The target is the cell division protein FtsN from Enterobacterales.

Target sequence: MQPKPQETAKAKPAEKASSQRWMVQCGSFKGTDQAESVRAGLAFEGFESRITTGGGWNRVVIGPYKDRASADSTLKRLRSSGHSSCIPLSVGG

Starting minibinder sequence: SAKFLKILLKAFKKQAKKGDNPEVVAIVEALLDMSDEEIEAIIEAEGKGNIEAAVDKLFDKAAKKAPKNPPGKDAKEEAKKAFLKALRVYEKTN

Structure prediction before any mutation:
């Protein structure tokens, strides 16, 4: 019995989504000046954002959020503030 | 630092132009015309723990350099408050 024991052990996490973190990305730029300009604009709307770098890209992100609903709420506020290009991202999962 | 303040000031100018706030644009332009050295000197004079006082002096100086008719007093204070709020948000992630 147990012809595939590895599957029964690996799928025990309650809900991978419950351990997921969500972010909101408001741009990805080659230049740091462009990313900083977006971050400055977000600051004037009260959004705490940061820049993450990787692979030669500068990403402007807000978060983390515990679930997608929290990220979606932030996206609604961003759209109301004129930042309609932001997208949700799932991280760690 | 004067670099970070000018990044914020450029974003502020863009918003003020979009919102048709010429009094705020004039104050922000006067601030952007200040040299980095002048801005740093005012920040140094007020001390690092007193950025609010430094911003207050910067806005006062800029308002005098951009002589608007008297209506600029309330606009100066509102612009200063908005800038300080954005500065605190911007610095939290530095």
């Amino acid at each position: 019995m147990q012809p595939k024991p590895q599957e029964t052990a690996k799928a025990k996490p309650a809900e991978k989504a419950s351990s997921q973190r969500w972010m909101v990305q408001c741009g990805s730029f080659k230049g740091t000046d462009q990313a900083e300009s977006v971050r400055a604009g977000l600051a004037f709307e009260g959004f705490e954002s940061r820049i993450t770098t990787g692979g030669g890209w500068n990403r402007v992100v807000i978060g983390p959020y515990k679930d997608r609903a929290s990220a979606d709420s932030t996206l609604k506020r961003l759209r109301s503030s004129g930042h309609s290009s932001c997208i949700p991202l799932s991280v760690g999962g | 630092s004067a670099k970070f303040l000018k990044i914020l000031l450029k974003a502020f100018k863009k918003q003020a132009k979009k919102g048709d706030n010429p009094e705020v644009v004039a104050i922000v332009e006067a601030l952007l015309d200040m040299s980095d050295e002048e801005i740093e000197a005012i920040i140094e004079a007020e001390g690092k723990g007193n950025i609010e006082a430094a911003v207050d002096k910067l806005f006062d100086k800029a308002a005098k350099k951009a002589p608007k008719n008297p209506p600029g007093k309330d606009a100066k204070e509102e612009a200063k408050k908005a800038f300080l709020k954005a500065l605190r948000v911007y610095e939290k992630t530095n």

Nothing here was measured in an experiment; all structures and effects on binding are computational predictions.

Problem: Round 1 makes L8Y in the binder's helix 1 and V89L in its helix 5. What do these larger side chains do?

Solution: The predicted effect is neutral, and the starting design remains the incumbent. Y8 keeps leucine's contacts with target A40 and F44 and adds a hydrogen bond to target E36, while binder Y90 loses its own bond to E36, perhaps an even trade. L89 meets target A43, G46 and E48, as valine does.

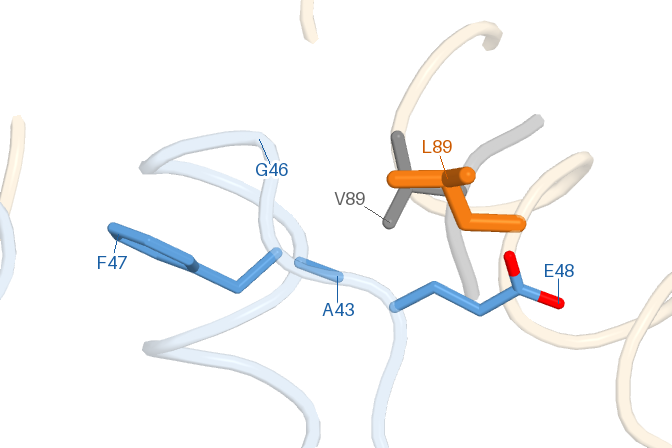
V89L beside target A43, G46, F47 and E48, with the old side chain gray, the new one orange and target residues blue. Throughout, dashed lines are the polar contacts of just the one model drawn; the description keeps to bonds found in a majority of the models.

Problem: How does the binder respond to L8A together with Y90F in helix 5?

Solution: It scores below the incumbent, with no reliable placement on the target. Alanine shortens a side chain that covers target A40 and F44, and phenylalanine lacks the hydroxyl that bonds to target E36. This round cannot separate the two losses.

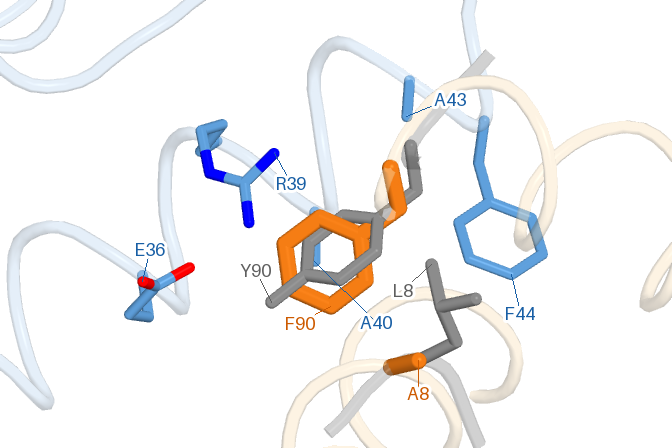
Y90F and L8A with target E36, R39, A40, A43 and F44.

Problem: What follows from A86I alone, in helix 5?

Solution: The predicted effect is strongly negative. Binder A86 rests against target F44, and with isoleucine there, no dependable complex emerges. The space probably accommodates a methyl group but not a branched chain.

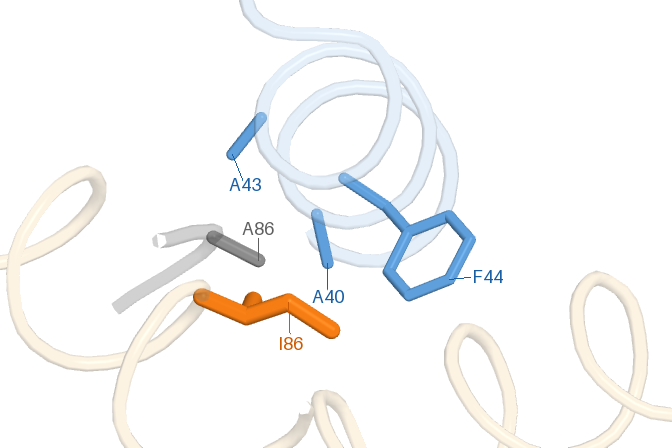
A86I near target A40, A43 and F44.

Problem: Suppose Y90F comes with K3R in helix 1. Does the pair help or hurt?

Solution: It is expected to help, and both substitutions are kept. R3 grazes target D33, whereas lysine has no steady partner. F90 gives up the bond to target E36 but retains the backbone hydrogen bond to R39 and the packing against R39, A40 and A43. The hydroxyl seems dispensable, which casts suspicion on L8A in round 2.

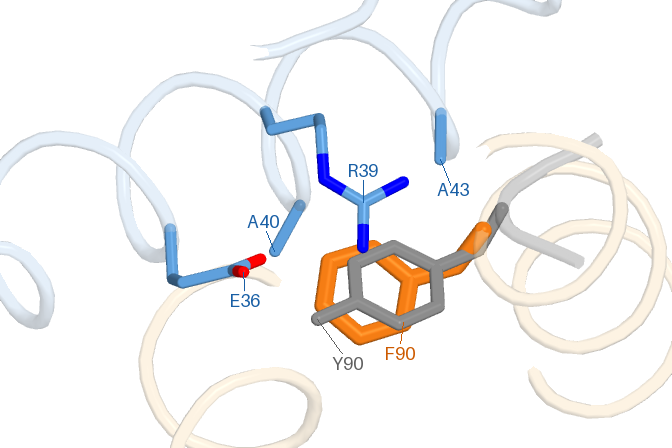
Y90F among target E36, R39, A40 and A43.

Problem: What happens with I7T and L8P in helix 1, plus A82G and A86V in helix 5?

Solution: The variant scores far below the incumbent and has no trustworthy bound position. The replaced residues contact target E36, A40 and F44. Proline and glycine may destabilize the helices, and valine may crowd F44, but the blame cannot be divided.

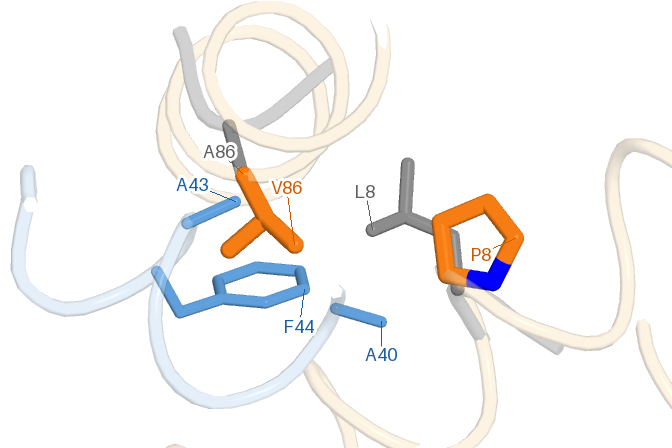
A86V and L8P overlaid on the earlier design's pose, with target A40, A43 and F44.

Problem: Take R3E and A11V in helix 1, with F83L and A86L in helix 5. Where does this design land?

Solution: It scores far below the incumbent, its placement unresolved. Binder A11 and A86 both lie against target F44, which F83 also brushes, so enlarging the alanines could push the surfaces apart. E3 might also repel target D33.

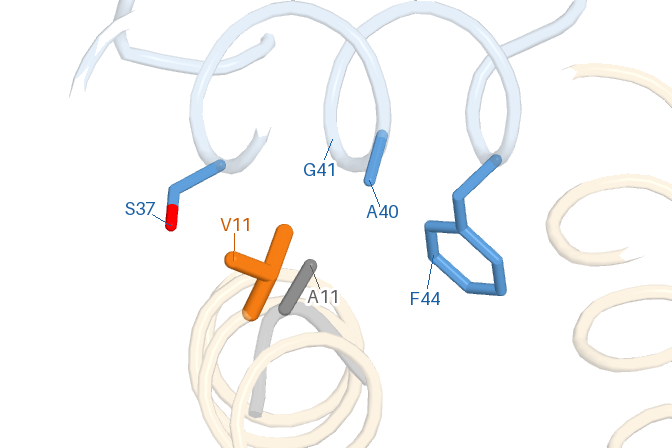
A11V facing target S37, A40, G41 and F44.

Problem: What about G72S in a binder loop, combined with A86G?

Solution: The predicted effect is positive, giving a new incumbent. Position 72 has no lasting target contact before or after. G86 only skims target A43 and F44, but binder F83 now settles against F44 and binder Q15 hydrogen-bonds to its backbone. Removing the methyl may let these neighbors approach, though G72S could also contribute.

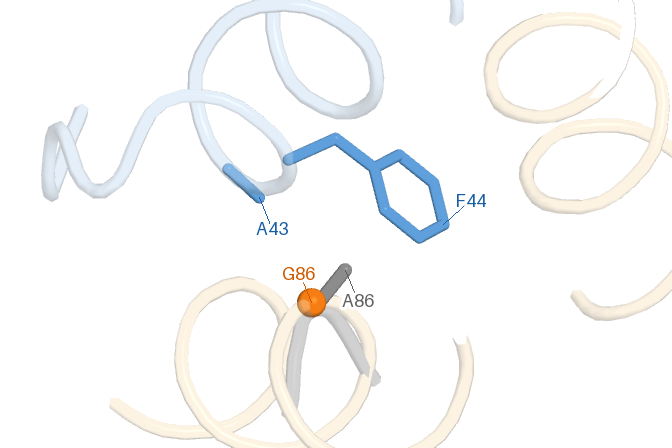
A86G next to target A43 and F44.

Problem: How do A11G and F90Q fare together?

Solution: They are expected to hurt badly, and no convincing complex is modelled. Glycine removes a methyl that meets target A40 and F44, while glutamine replaces the ring lying on target R39 and A40 with a flexible polar chain. Either loss of nonpolar surface could be responsible.

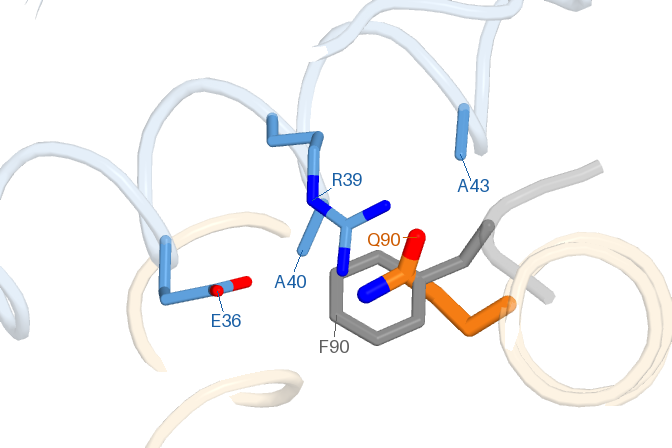
F90Q with target E36, R39, A40 and A43.

Problem: Does F12L, in helix 1, make a difference?

Solution: It scores about level with the incumbent and is not adopted. Leucine contacts target F44 as phenylalanine does, although binder Q15 loses its bond to that residue's backbone. An aliphatic side chain apparently serves here about as well as a ring.

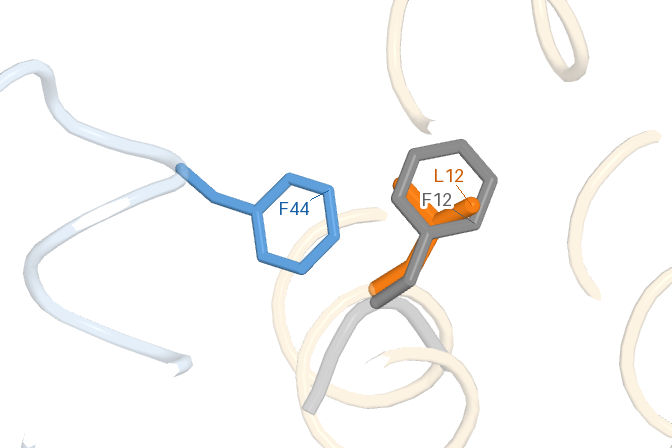
F12L beside target F44.

Problem: What is the effect of F90D by itself?

Solution: The predicted effect is strongly negative, leaving the binder without a credible placement. Aspartate might seem a natural partner for target R39, but F90 packs against that residue and A40. This patch probably needs nonpolar cover, which a short carboxylate that is costly to bury cannot give.

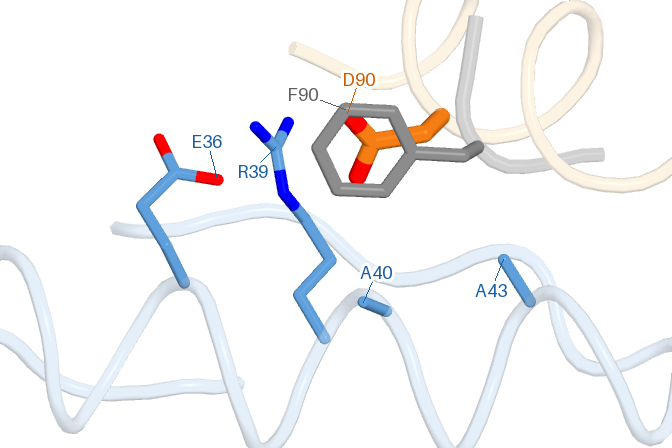
F90D near target E36, R39, A40 and A43.

Problem: And F90Y, which restores the starting residue?

Solution: The prediction is essentially unchanged, so F90 stays. Tyrosine preserves the ring's contacts and adds hydrogen bonds to target E36 and R39. These may merely repay the cost of taking polar groups away from water.

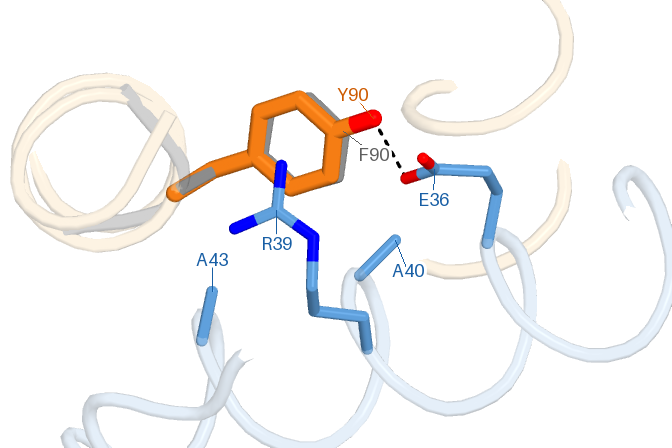
F90Y alongside target E36, R39, A40 and A43.

Problem: What comes of G86I and F90W, one turn apart on helix 5?

Solution: The pair is expected to hurt severely, and the bound arrangement becomes uncertain. Isoleucine again puts bulk beside target F44, as in round 3. That could explain the whole result, so tryptophan's fit against target R39 and A40 remains unknown.

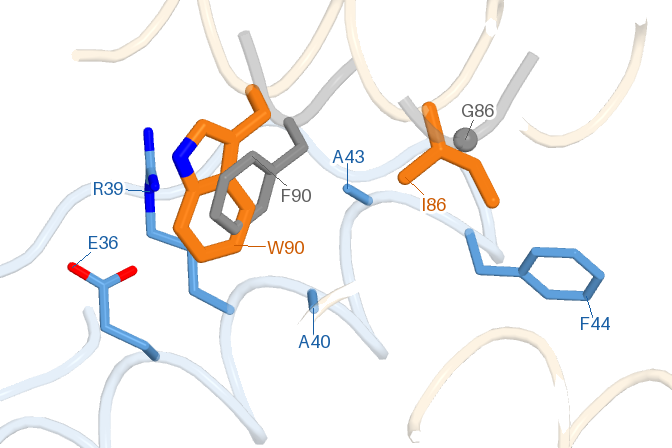
F90W and G86I with target E36, R39, A40, A43 and F44.

Problem: Consider Q15L in helix 1 with F83R, V89Q and F90L in helix 5. How does the set compare?

Solution: It scores far below the incumbent, with no well-defined complex. L15 cannot make glutamine's hydrogen bond to the backbone of target F44. R83 and Q89 bring polar groups to positions that cover target F44 and A43, and L90 removes the ring. Any of these could matter.

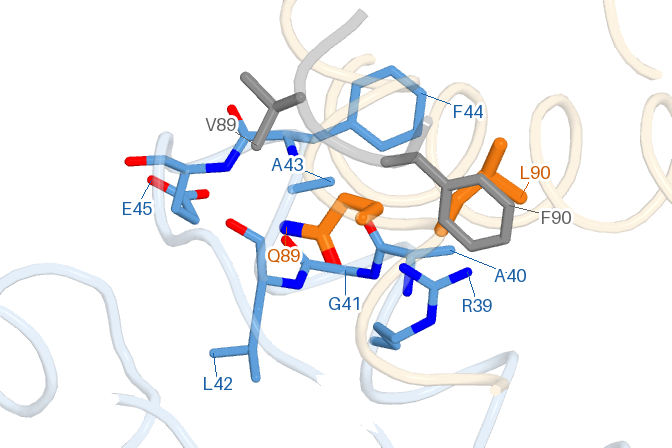
F90L and V89Q superimposed on the earlier design's pose, with target R39 through E45.

Problem: Where do F83D and F90I leave the binder?

Solution: The predicted effect is again strongly negative, and the binder cannot be placed reliably. Aspartate puts a charge where F83 meets target F44, and isoleucine may fit target R39 and A40 less well than a flat ring. Neither substitution is tested alone.

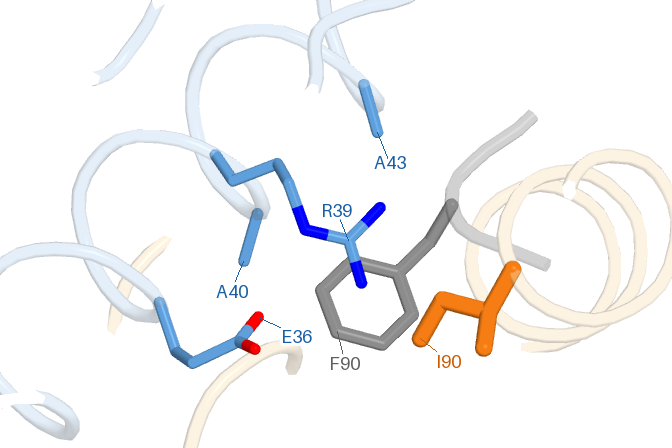
F90I laid onto the earlier design's pose, near target E36, R39, A40 and A43.

Problem: What does I7P do in helix 1?

Solution: It is expected to hurt. Binder I7 lies across target D33, E36 and S37, whereas P7 only brushes A40. Lost packing is a likely cause, and proline may also disturb the helix because it has no backbone amide hydrogen.

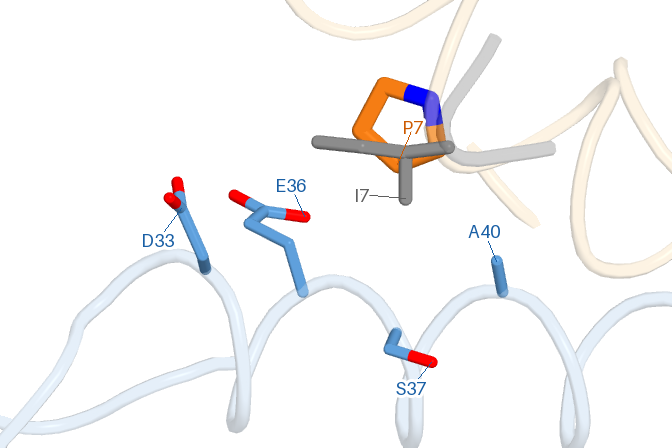
I7P with target D33, E36, S37 and A40.

Problem: Farther along the same helix, how does Q15K perform?

Solution: It scores above the incumbent and replaces it. Glutamine's hydrogen bond to the backbone of target F44 gives way to packing on F44 and a salt bridge with target E45. Lysine seems suited to both, offering a hydrocarbon stem to the ring and a positive tip to the acid.

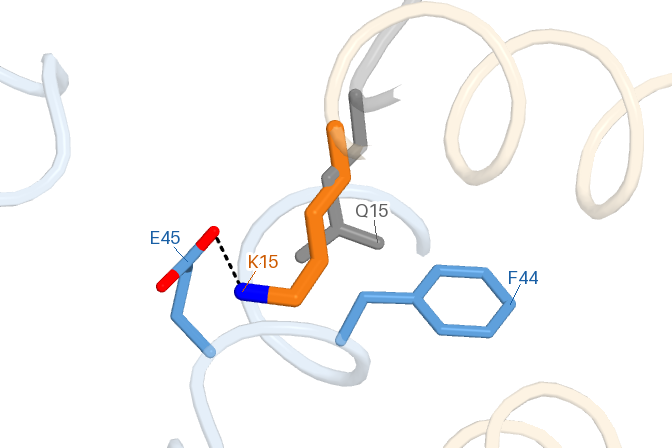
Q15K beside target F44 and E45.

Problem: Helix 5 now receives L87M, V89I, K92R and T93S. What do they add up to?

Solution: The predicted effect is positive, and all four are carried forward. I89 reaches target G46 as well as A43 and E48. S93 keeps threonine's hydrogen bond to target R39 and adds one to the backbone of target S49. R92 preserves the salt bridge with E48, and M87, like leucine, touches target F44 lightly. The added contacts may explain the gain, but no single substitution can claim it.

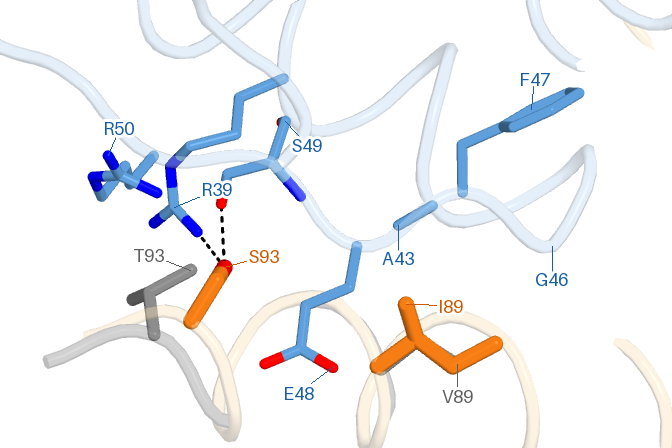
V89I and T93S with target R39, A43 and G46 through R50.

Problem: What results from F4M, near the start of helix 1?

Solution: The variant scores below the incumbent, so F4 is retained. Both side chains rest on target E36, and the contacts do not explain the difference.

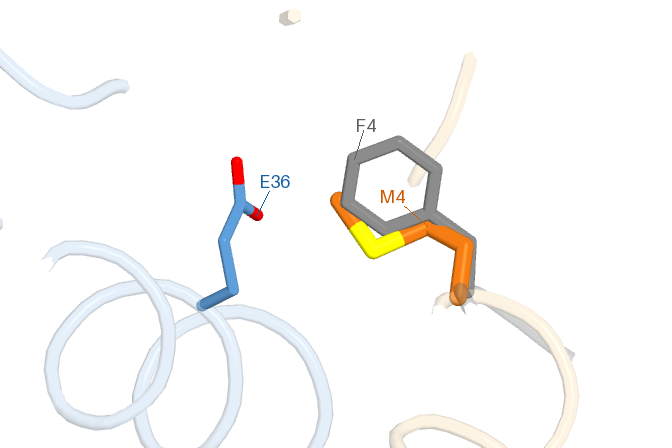
F4M next to target E36.

The best design is the one from round 17, carrying K3R, Q15K, G72S, A86G, L87M, V89I, Y90F, K92R and T93S. It scores far above the start, and its interface is modelled with confidence.

Final sequence: SARFLKILLKAFKKKAKKGDNPEVVAIVEALLDMSDEEIEAIIEAEGKGNIEAAVDKLFDKAAKKAPKNPPSKDAKEEAKKAFLKGMRIFERSN

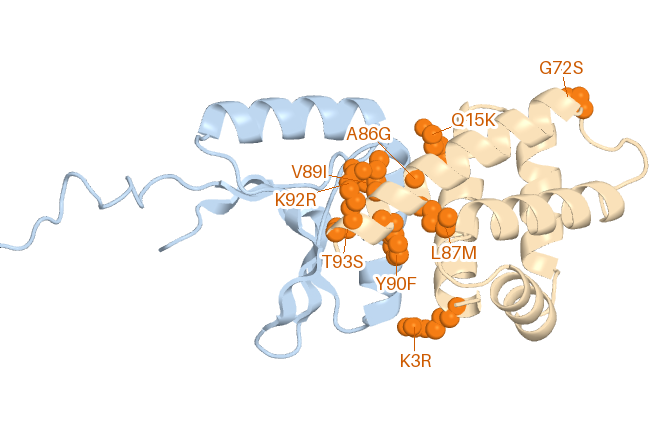
The whole final complex, with the target pale blue, the binder pale orange and side chains that differ from the start as orange spheres.

Against FtsN, the predictions favor nonpolar cover for target A40, A43 and F44, supplied by binder L8, A11, F12, F83 and I89, with leucine tolerated at 12. They favor a very small residue at binder position 86, and phenylalanine or tyrosine at 90 against target R39 and A40. Binder F4 and I7, both on target E36, are preferred over methionine and proline respectively.

Around this center, the favored design pairs binder R3, K15 and R92 with target D33, E45 and E48, though only K15 is supported by a single substitution. A small hydroxyl side chain at binder position 93 bonds to target R39 and the S49 backbone. The predictions argue against bulk at 86, aspartate at 90 and proline in helix 1, and, less directly, against charge at 83 or shrinking L8.